# Variants of a minibinder against a Bacillales tyrosine phosphatase domain protein

The target is a tyrosine specific protein phosphatases domain-containing protein from Bacillales.

Target sequence: MNEKNYQALIDDRIFIGGVNDVPHAIEDEKIDVVYDLRAEVAASSSEISKHQPIVDDGEFQDESIRTGVKQIVQDYQDGKKIFFHCNTGRGRAGTMAVATLMELRLADSIEEAEAKVKMIRSEVNVKPQFKEALTRIYGK

Starting binder sequence: MSLKERIDVKGIRFSDETDGIISALVGFKFDGKKYLASFNLTVDRETGEVLSIEKFFQSDPSLPLDPDSEMFQIIAETIIERLQ

Modelled complex:
Amino acid sequence: MNEKNYQALIDDRIFIGGVNDVPHAIEDEKIDVVYDLRAEVAASSSEISKHQPIVDDGEFQDESIRTGVKQIVQDYQDGKKIFFHCNTGRGRAGTMAVATLMELRLADSIEEAEAKVKMIRSEVNVKPQFKEALTRIYGK
Amino acid sequence: MSLKERIDVKGIRFSDETDGIISALVGFKFDGKKYLASFNLTVDRETGEVLSIEKFFQSDPSLPLDPDSEMFQIIAETIIERLQ
Repeated sequence: MNEKNYQALIDDRIFIGGVNDVPHAIEDEKIDVVYDLRAEVAASSSEISKHQPIVDDGEFQDESIRTGVKQIVQDYQDGKKIFFHCNTGRGRAGTMAVATLMELRLADSIEEAEAKVKMIRSEVNVKPQFKEALTRIYGK
Repeated sequence: MSLKERIDVKGIRFSDETDGIISALVGFKFDGKKYLASFNLTVDRETGEVLSIEKFFQSDPSLPLDPDSEMFQIIAETIIERLQ
């Protein structure tokens, strides 16, 4: 039995991982909606998949994060089980996880949110440009 | 100012092609505000011709991005031009 490499950000409700974790997460957790955060692939036609690409840098980076987290939080508040992922589940998924905790008020600062996310998924790497974007969105 | 002049497409990120589908993530400004929309392009695998464009996501649902809208047509024309 191979270990599955995804984790619950919010127990039984919101899960994070890489693209290779999606089939196992759907089967094991009864995921209602999958958010694909990758800009480098075409959007899936699957009924449960939503393409919410995160822009890695540039002037639309903040809007991509802001829009994606609003959708994830809306689905969460509607009672849906959510899996969101990028390719490896490290950078973009980690950034969105931090944004999700901030939006749900489960952390009081970006630093606290990032620490919580890394405790859940240690390989998360919120790169400096994503930290700067999160600071523009949630702090001054 | 015409609608075309009010729309400033700042960048388009194309995905790799998979089974004749390419995704385009479009960043644009409209009346000075920033917006995102993404589209799936169905392309002819032999000629590269764009056969259809379907909007998949838009950051602000109030924008008129229905396939029949002038804004959709303007953005779609830009997508096709830059894919070439």

All structures and effects described here come from a computational model of the interface, not from measurement.

## 1. L36H

In silico, the L36H variant's affinity declines relative to the starting design. L36, on the binder's third strand, rests against target F60, E63 and S64, and with histidine there the model cannot place the binder with confidence. A flat, polar imidazole is probably a poor substitute for leucine beside the target's phenyl ring. The starting design remains the current lead.

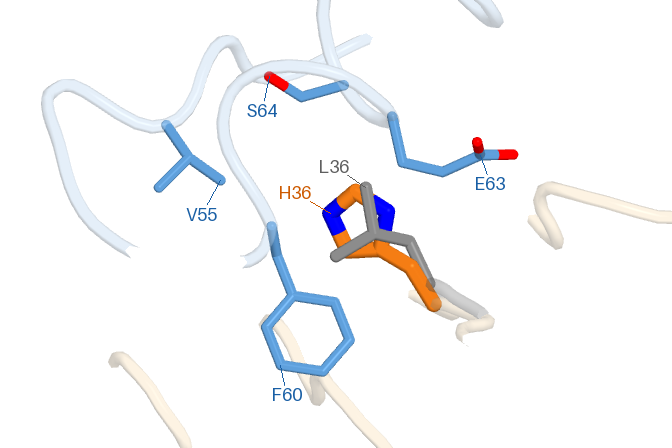
L36H is laid onto the earlier design's pose, with the old side chain in gray, the new one in orange, and target V55, F60, E63 and S64 in blue. Only one of the repeated predictions is pictured each time, with dashes for its possible hydrogen bonds; the description keeps to bonds found in a majority of the models.

## 2. L36N

It seems that L36N, placed in the current lead, is unfavorable to predicted binding. Again no reliable pose emerges. Asparagine branches much as leucine does but ends in an amide, so the patch around target F60 appears to need hydrocarbon as well as roughly the right shape.

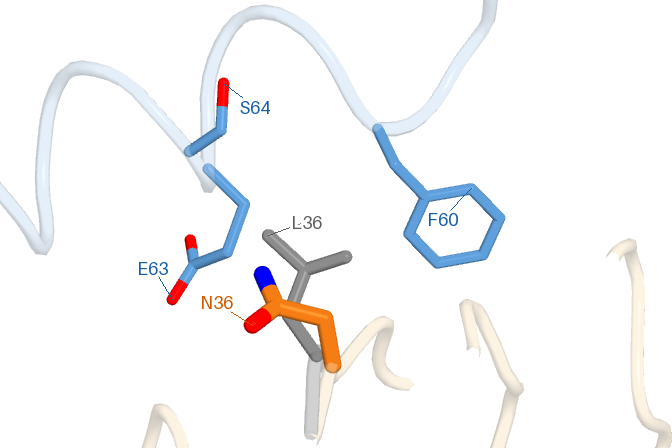
L36N is overlaid on the earlier design's pose beside target F60, E63 and S64.

## 3. I22V

By the model's reckoning, the I22V variant is as good a binder as the current lead. I22, on the binder's second strand, only grazes target A42, and the shorter valine makes no consistent contact. There is evidently little to lose at the interface by removing this methyl group. The mutation is not carried forward.

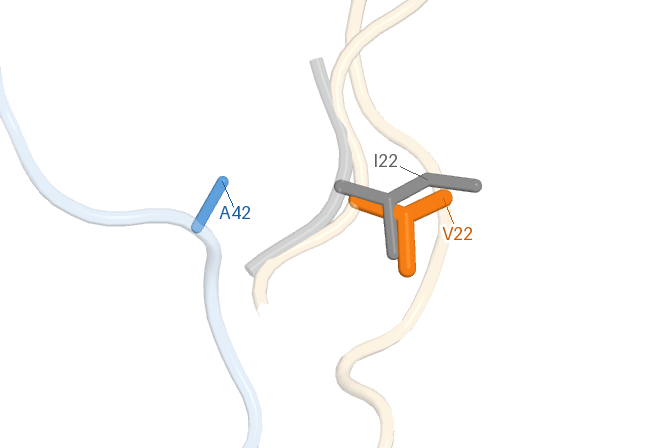
I22V is shown with target A42.

## 4. G27A

The G27A variant's modelled grip on the target is looser than before. G27, on the binder's second strand, lies just within reach of target F60, and the alanine variant has no dependable pose. The glycine may serve to leave room for the aromatic ring, in which case even a methyl group would intrude.

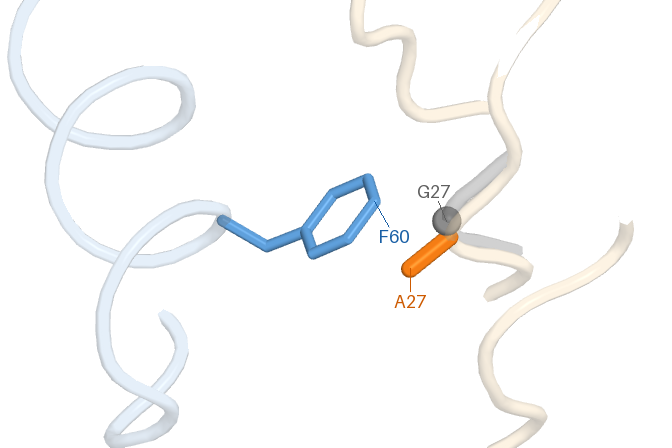
G27A is shown with target F60.

## 5. G11E/R13P

Computed affinity improves over the current lead with G11E/R13P. On the binder's first strand, G11 has no persistent partner, whereas E11 lies against target F60, presumably through its methylene groups. In the following loop, R13 touches target A39 and forms a salt bridge with target D56; proline gives up both. The backbone hydrogen bond between binder D16 and target E40 also disappears.

Extra cover for the phenyl ring, or a stiffer loop, could outweigh those losses, but the mutations arrive together and neither can take the credit alone. The double mutant becomes the current lead.

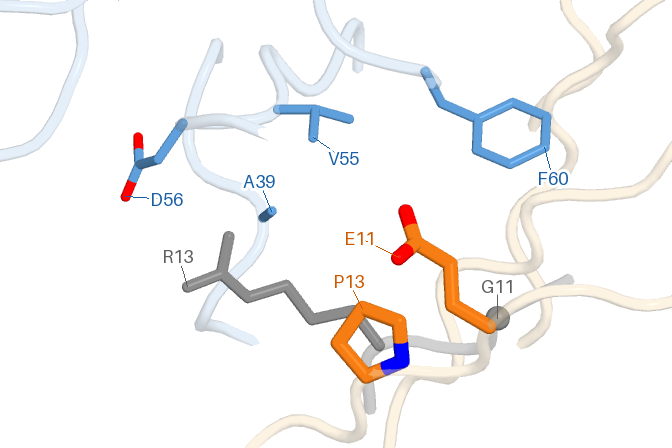
G11E and R13P are shown with target A39, V55, D56 and F60.

## 6. L36A

Placed in the current lead, L36A appears strongly unfavorable to predicted binding. In this background binder L36 contacts target V55, F60, E63 and S64, and cutting it back to a methyl group leaves the docking uncertain. Alanine is nonpolar but probably too short to fill the space. Taken with histidine and asparagine, it suggests that the site needs both bulk and hydrophobicity.

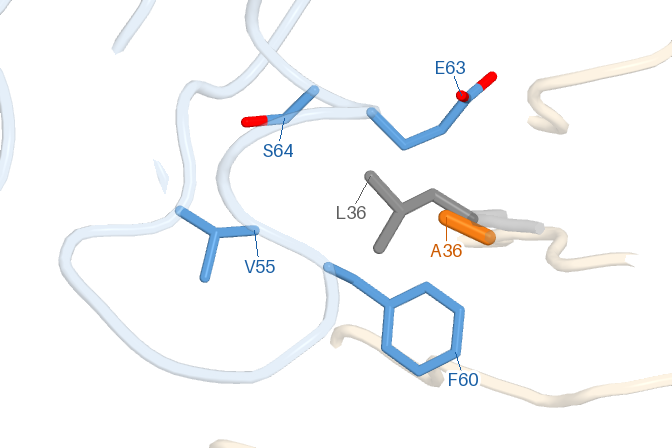
L36A is shown among target V55, F60, E63 and S64.

## 7. G27I/S59E

The model rates G27I/S59E a far weaker binder than the current lead. Before the change, binder G27 brushes target F60, and binder S59, in the loop after the fourth strand, sits against target T67; afterwards there is no trustworthy pose to inspect. Crowding by a branched isoleucine would fit the G27A result, although this variant cannot separate that from the effect of the glutamate.

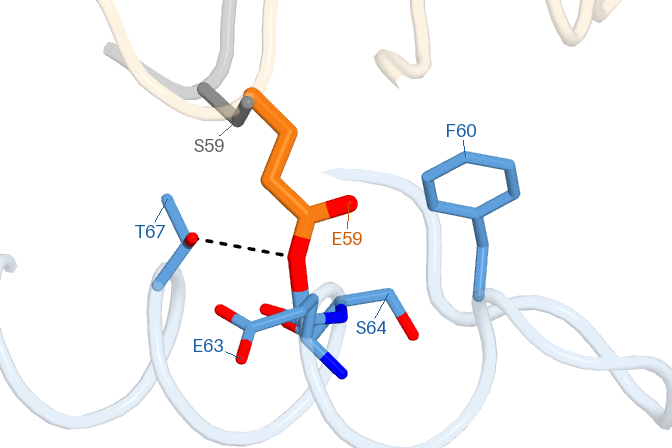
The S59E mutation of this pair is shown with target F60, E63, S64 and T67.

## 8. K29Y

With K29Y, the predicted grip is no tighter or looser than before. On the binder's second strand, K29 forms a salt bridge with target E59. Tyrosine hydrogen-bonds to that glutamate instead and lies against both it and target F60.

Elsewhere, binder F14 picks up target A39 and E40, but binder E11 comes close to the like charge of target E59, binder L36 loses target E63, and binder F56 loses target H51. The gains and losses plausibly cancel, and the lysine stays.

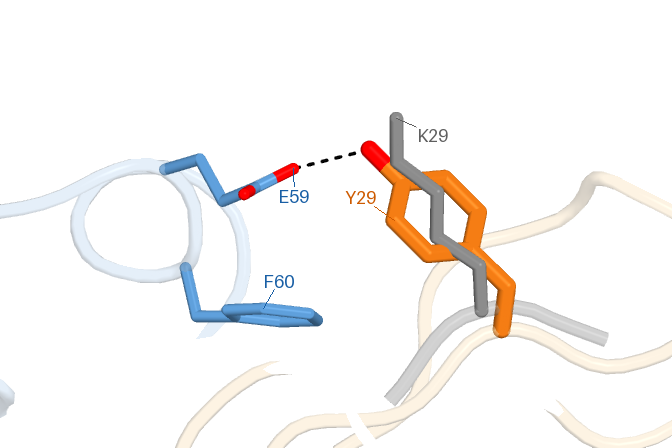
K29Y is shown with target E59 and F60.

## 9. S59Y

In silico, the S59Y variant's affinity is on par with the current lead. The tyrosine gives up the serine's contact with target T67 without finding a stable partner, and the binder moves on the target. Binder F14 now meets target E40, V41 and A42, while binder L36 leaves target F60 and E63 and binder F56 leaves target H51. The interface seems to absorb the large ring by trading contacts. Serine is retained.

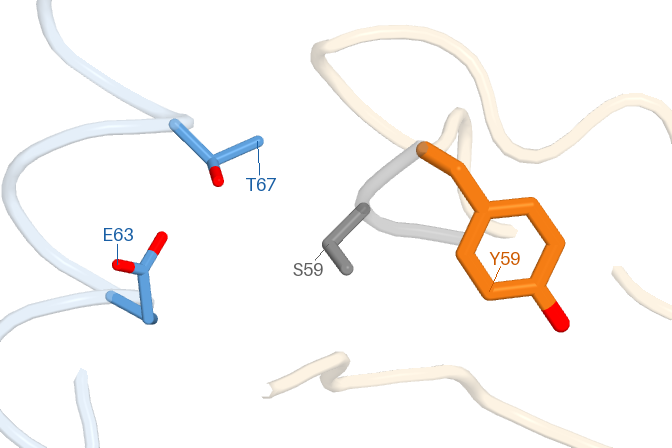
S59Y is shown with target E63 and T67.

## 10. K10R

It seems that K10R, placed in the current lead, favors predicted binding. Here K10, on the binder's first strand, contacts only target F60. Arginine keeps that contact and also lies along target E59, forming a salt bridge with it. Its longer reach and broad guanidinium group likely suit a site where a carboxylate adjoins an aromatic ring.

Binder P13 also gains target V55 and binder F14 gains target A39 and E40, while binder F56 loses target H51. K10R joins G11E/R13P in the current lead.

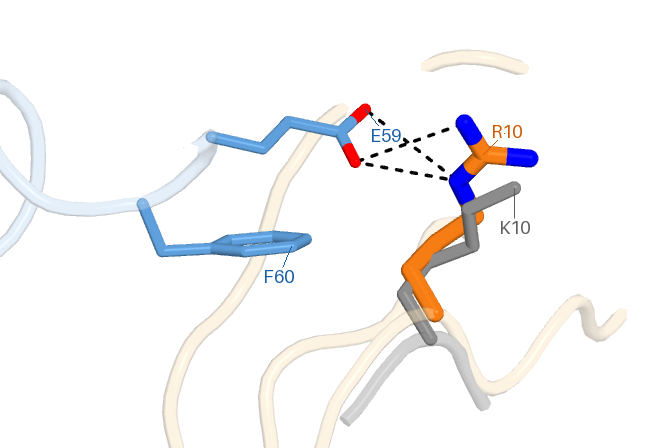
K10R is shown with target E59 and F60.

## 11. R10L

By the model's reckoning, R10L makes a weaker binder than the current lead. Leucine still touches target F60, but both the packing and the salt bridge with target E59 are gone. As with lysine at this position, reaching the ring alone appears to be worth less than engaging the ring and the acid together.

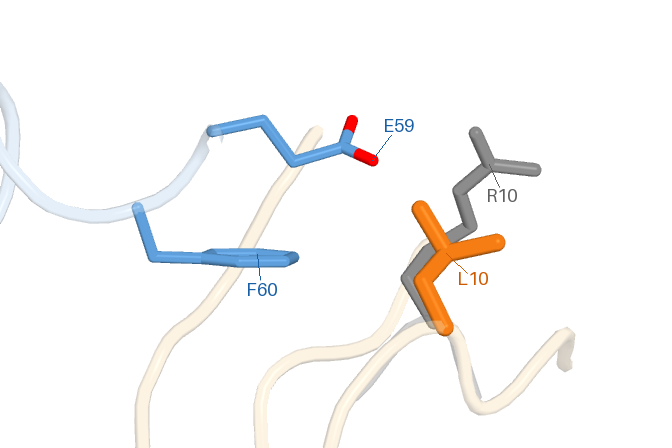
R10L is shown with target E59 and F60.

## 12. F28M

The F28M variant's computed hold on the target is looser than before. At this position on the binder's second strand, phenylalanine and methionine both merely skim target F60. The differences lie elsewhere: binder P13 and F14 let go of target V55, A39 and E40, while binder S15, I21 and N40 gain target V41, A42 and A43, respectively. The direct contact does not explain the decline; perhaps the phenylalanine supports the binder's own fold.

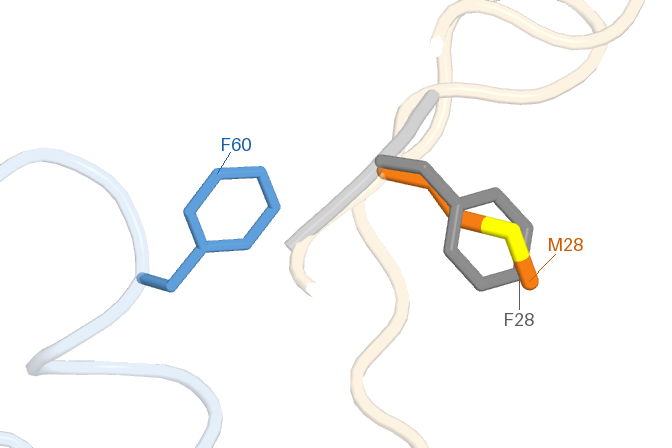
F28M is shown with target F60.

## 13. F28I

Modelled affinity declines relative to the current lead with F28I. Isoleucine, too, makes only glancing contact with target F60. The same contacts of binder P13 and F14 are lost, although binder S23 gains a hydrogen bond to the backbone of target A43. Since a flexible and a branched hydrophobe both fall short, the aromatic shape may matter for holding the sheet in place. Binder F28 is kept.

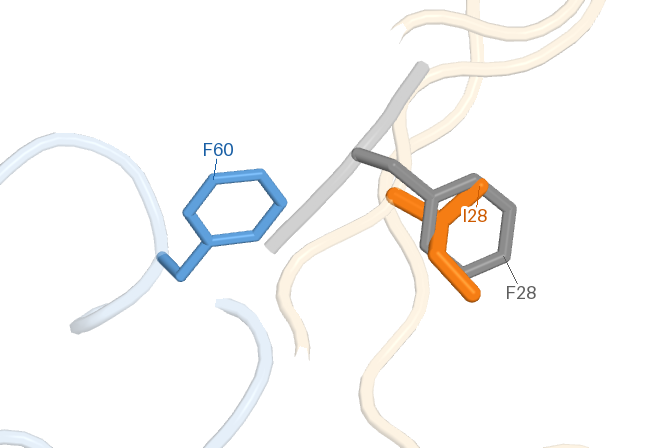
F28I is shown with target F60.

## 14. R10K/S59E

In the current lead, R10K/S59E appears inconsequential for predicted binding. Lysine keeps target F60 but loses target E59, and the new binder glutamate has no lasting contact. Binder Q58 takes over target T67 and also reaches target Q71, while binder L36 loses target F60 and binder F57 loses target Q52 and P53.

Undoing K10R would be expected to cost something, so the rearranged loop may compensate, though the pair does not establish that. It does show that S59E can be tolerated, which casts more suspicion on G27I in variant 7. Neither mutation is carried forward.

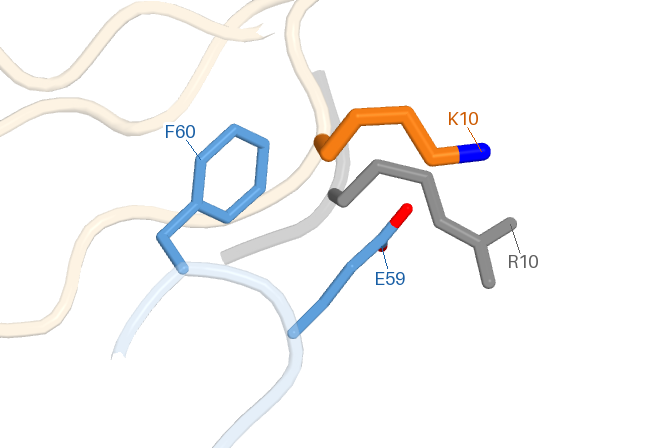
The R10K mutation of this pair is shown with target E59 and F60.

## 15. S23G

The model rates S23G a far stronger binder than the current lead. S23, on the binder's second strand, sits against target A42, which glycine scarcely touches. Binder N40 now settles onto target A42 and A43, and binder S15 onto target V41, while binder P13 and F14 release target V55, A39 and E40.

Removing the serine side chain may let the target's alanine-rich loop lie closer to the sheet without burying a hydroxyl. Some of the same contact changes accompany the decline with F28M, so the space created is a likelier explanation than that exchange alone. S23G is added to the current lead.

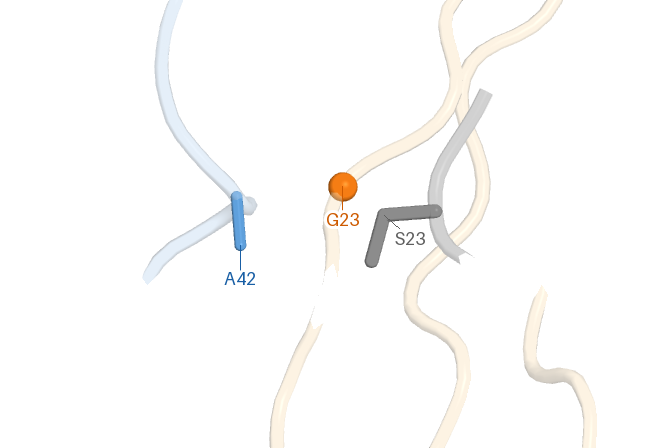
S23G is shown with target A42.

## 16. S59Y with G23 in place

With S59Y in this background, the predicted grip is far looser than before. The tyrosine contacts target Q52 in place of target T67, and the binder changes position. Binder P13 and F14 regain target V55, A39 and E40, while binder S15 loses target V41 and binder N40 loses target A42 and A43.

This reverses the contact changes that come with S23G, which may explain why a mutation that is neutral in variant 9 is so costly here. Tyrosine displaces the binder both times, but now there is apparently a better fit to lose. The mutation is dropped.

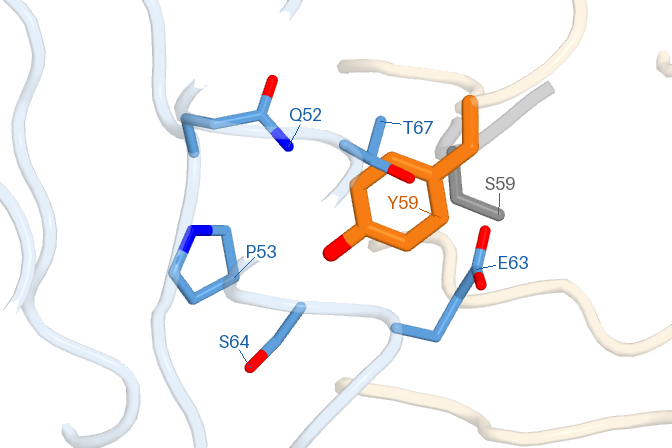
S59Y is shown with target Q52, P53, E63, S64 and T67.

## The final design and what the target wants

The best design overall is variant 15, which carries K10R/G11E/R13P/S23G. It is predicted to bind far better than the starting design, and its interface is modelled with confidence.

Final binder sequence: MSLKERIDVREIPFSDETDGIIGALVGFKFDGKKYLASFNLTVDRETGEVLSIEKFFQSDPSLPLDPDSEMFQIIAETIIERLQ

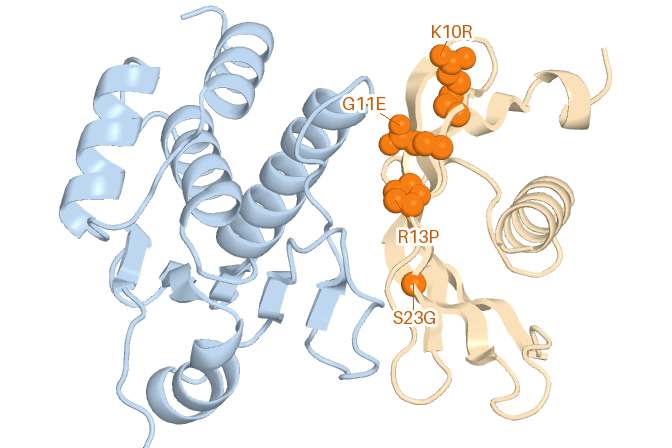
The whole final complex is shown with the target in pale blue, the binder in pale orange, and the side chains that differ from the start as orange spheres.

The predictions favor a binder that surrounds target F60 and engages the neighboring target E59. At binder position 36 they prefer leucine, which spans target V55, F60 and S64, to the polar or smaller residues tried. At position 10 they prefer arginine, which meets both the ring and the carboxylate. Binder K34 contacts the same pair and hydrogen-bonds to the backbone of target E59. Binder E11 also covers the ring, despite its nearness to that acid, though its benefit is seen only in combination with binder P13.

Along the target loop from V41 to A43, the model favors glycine at binder position 23, with binder S15, N40 and F56 making the contacts and N40 hydrogen-bonding to the backbone of target A43. Between the two patches, binder L25 meets target A39 and P53, binder F57 lies over target H51, Q52 and P53, and binder S38 hydrogen-bonds to target H51. These supporting residues are not varied, so their best side chains remain unknown.

The predictions argue against adding a side chain at binder G27, replacing binder F28 with methionine or isoleucine, or, once G23 is present, putting tyrosine at binder position 59, where serine sits against target T67. This target appears to reward hydrophobic packing and a matched charge around its F60, with small binder residues wherever the two surfaces need room to come together.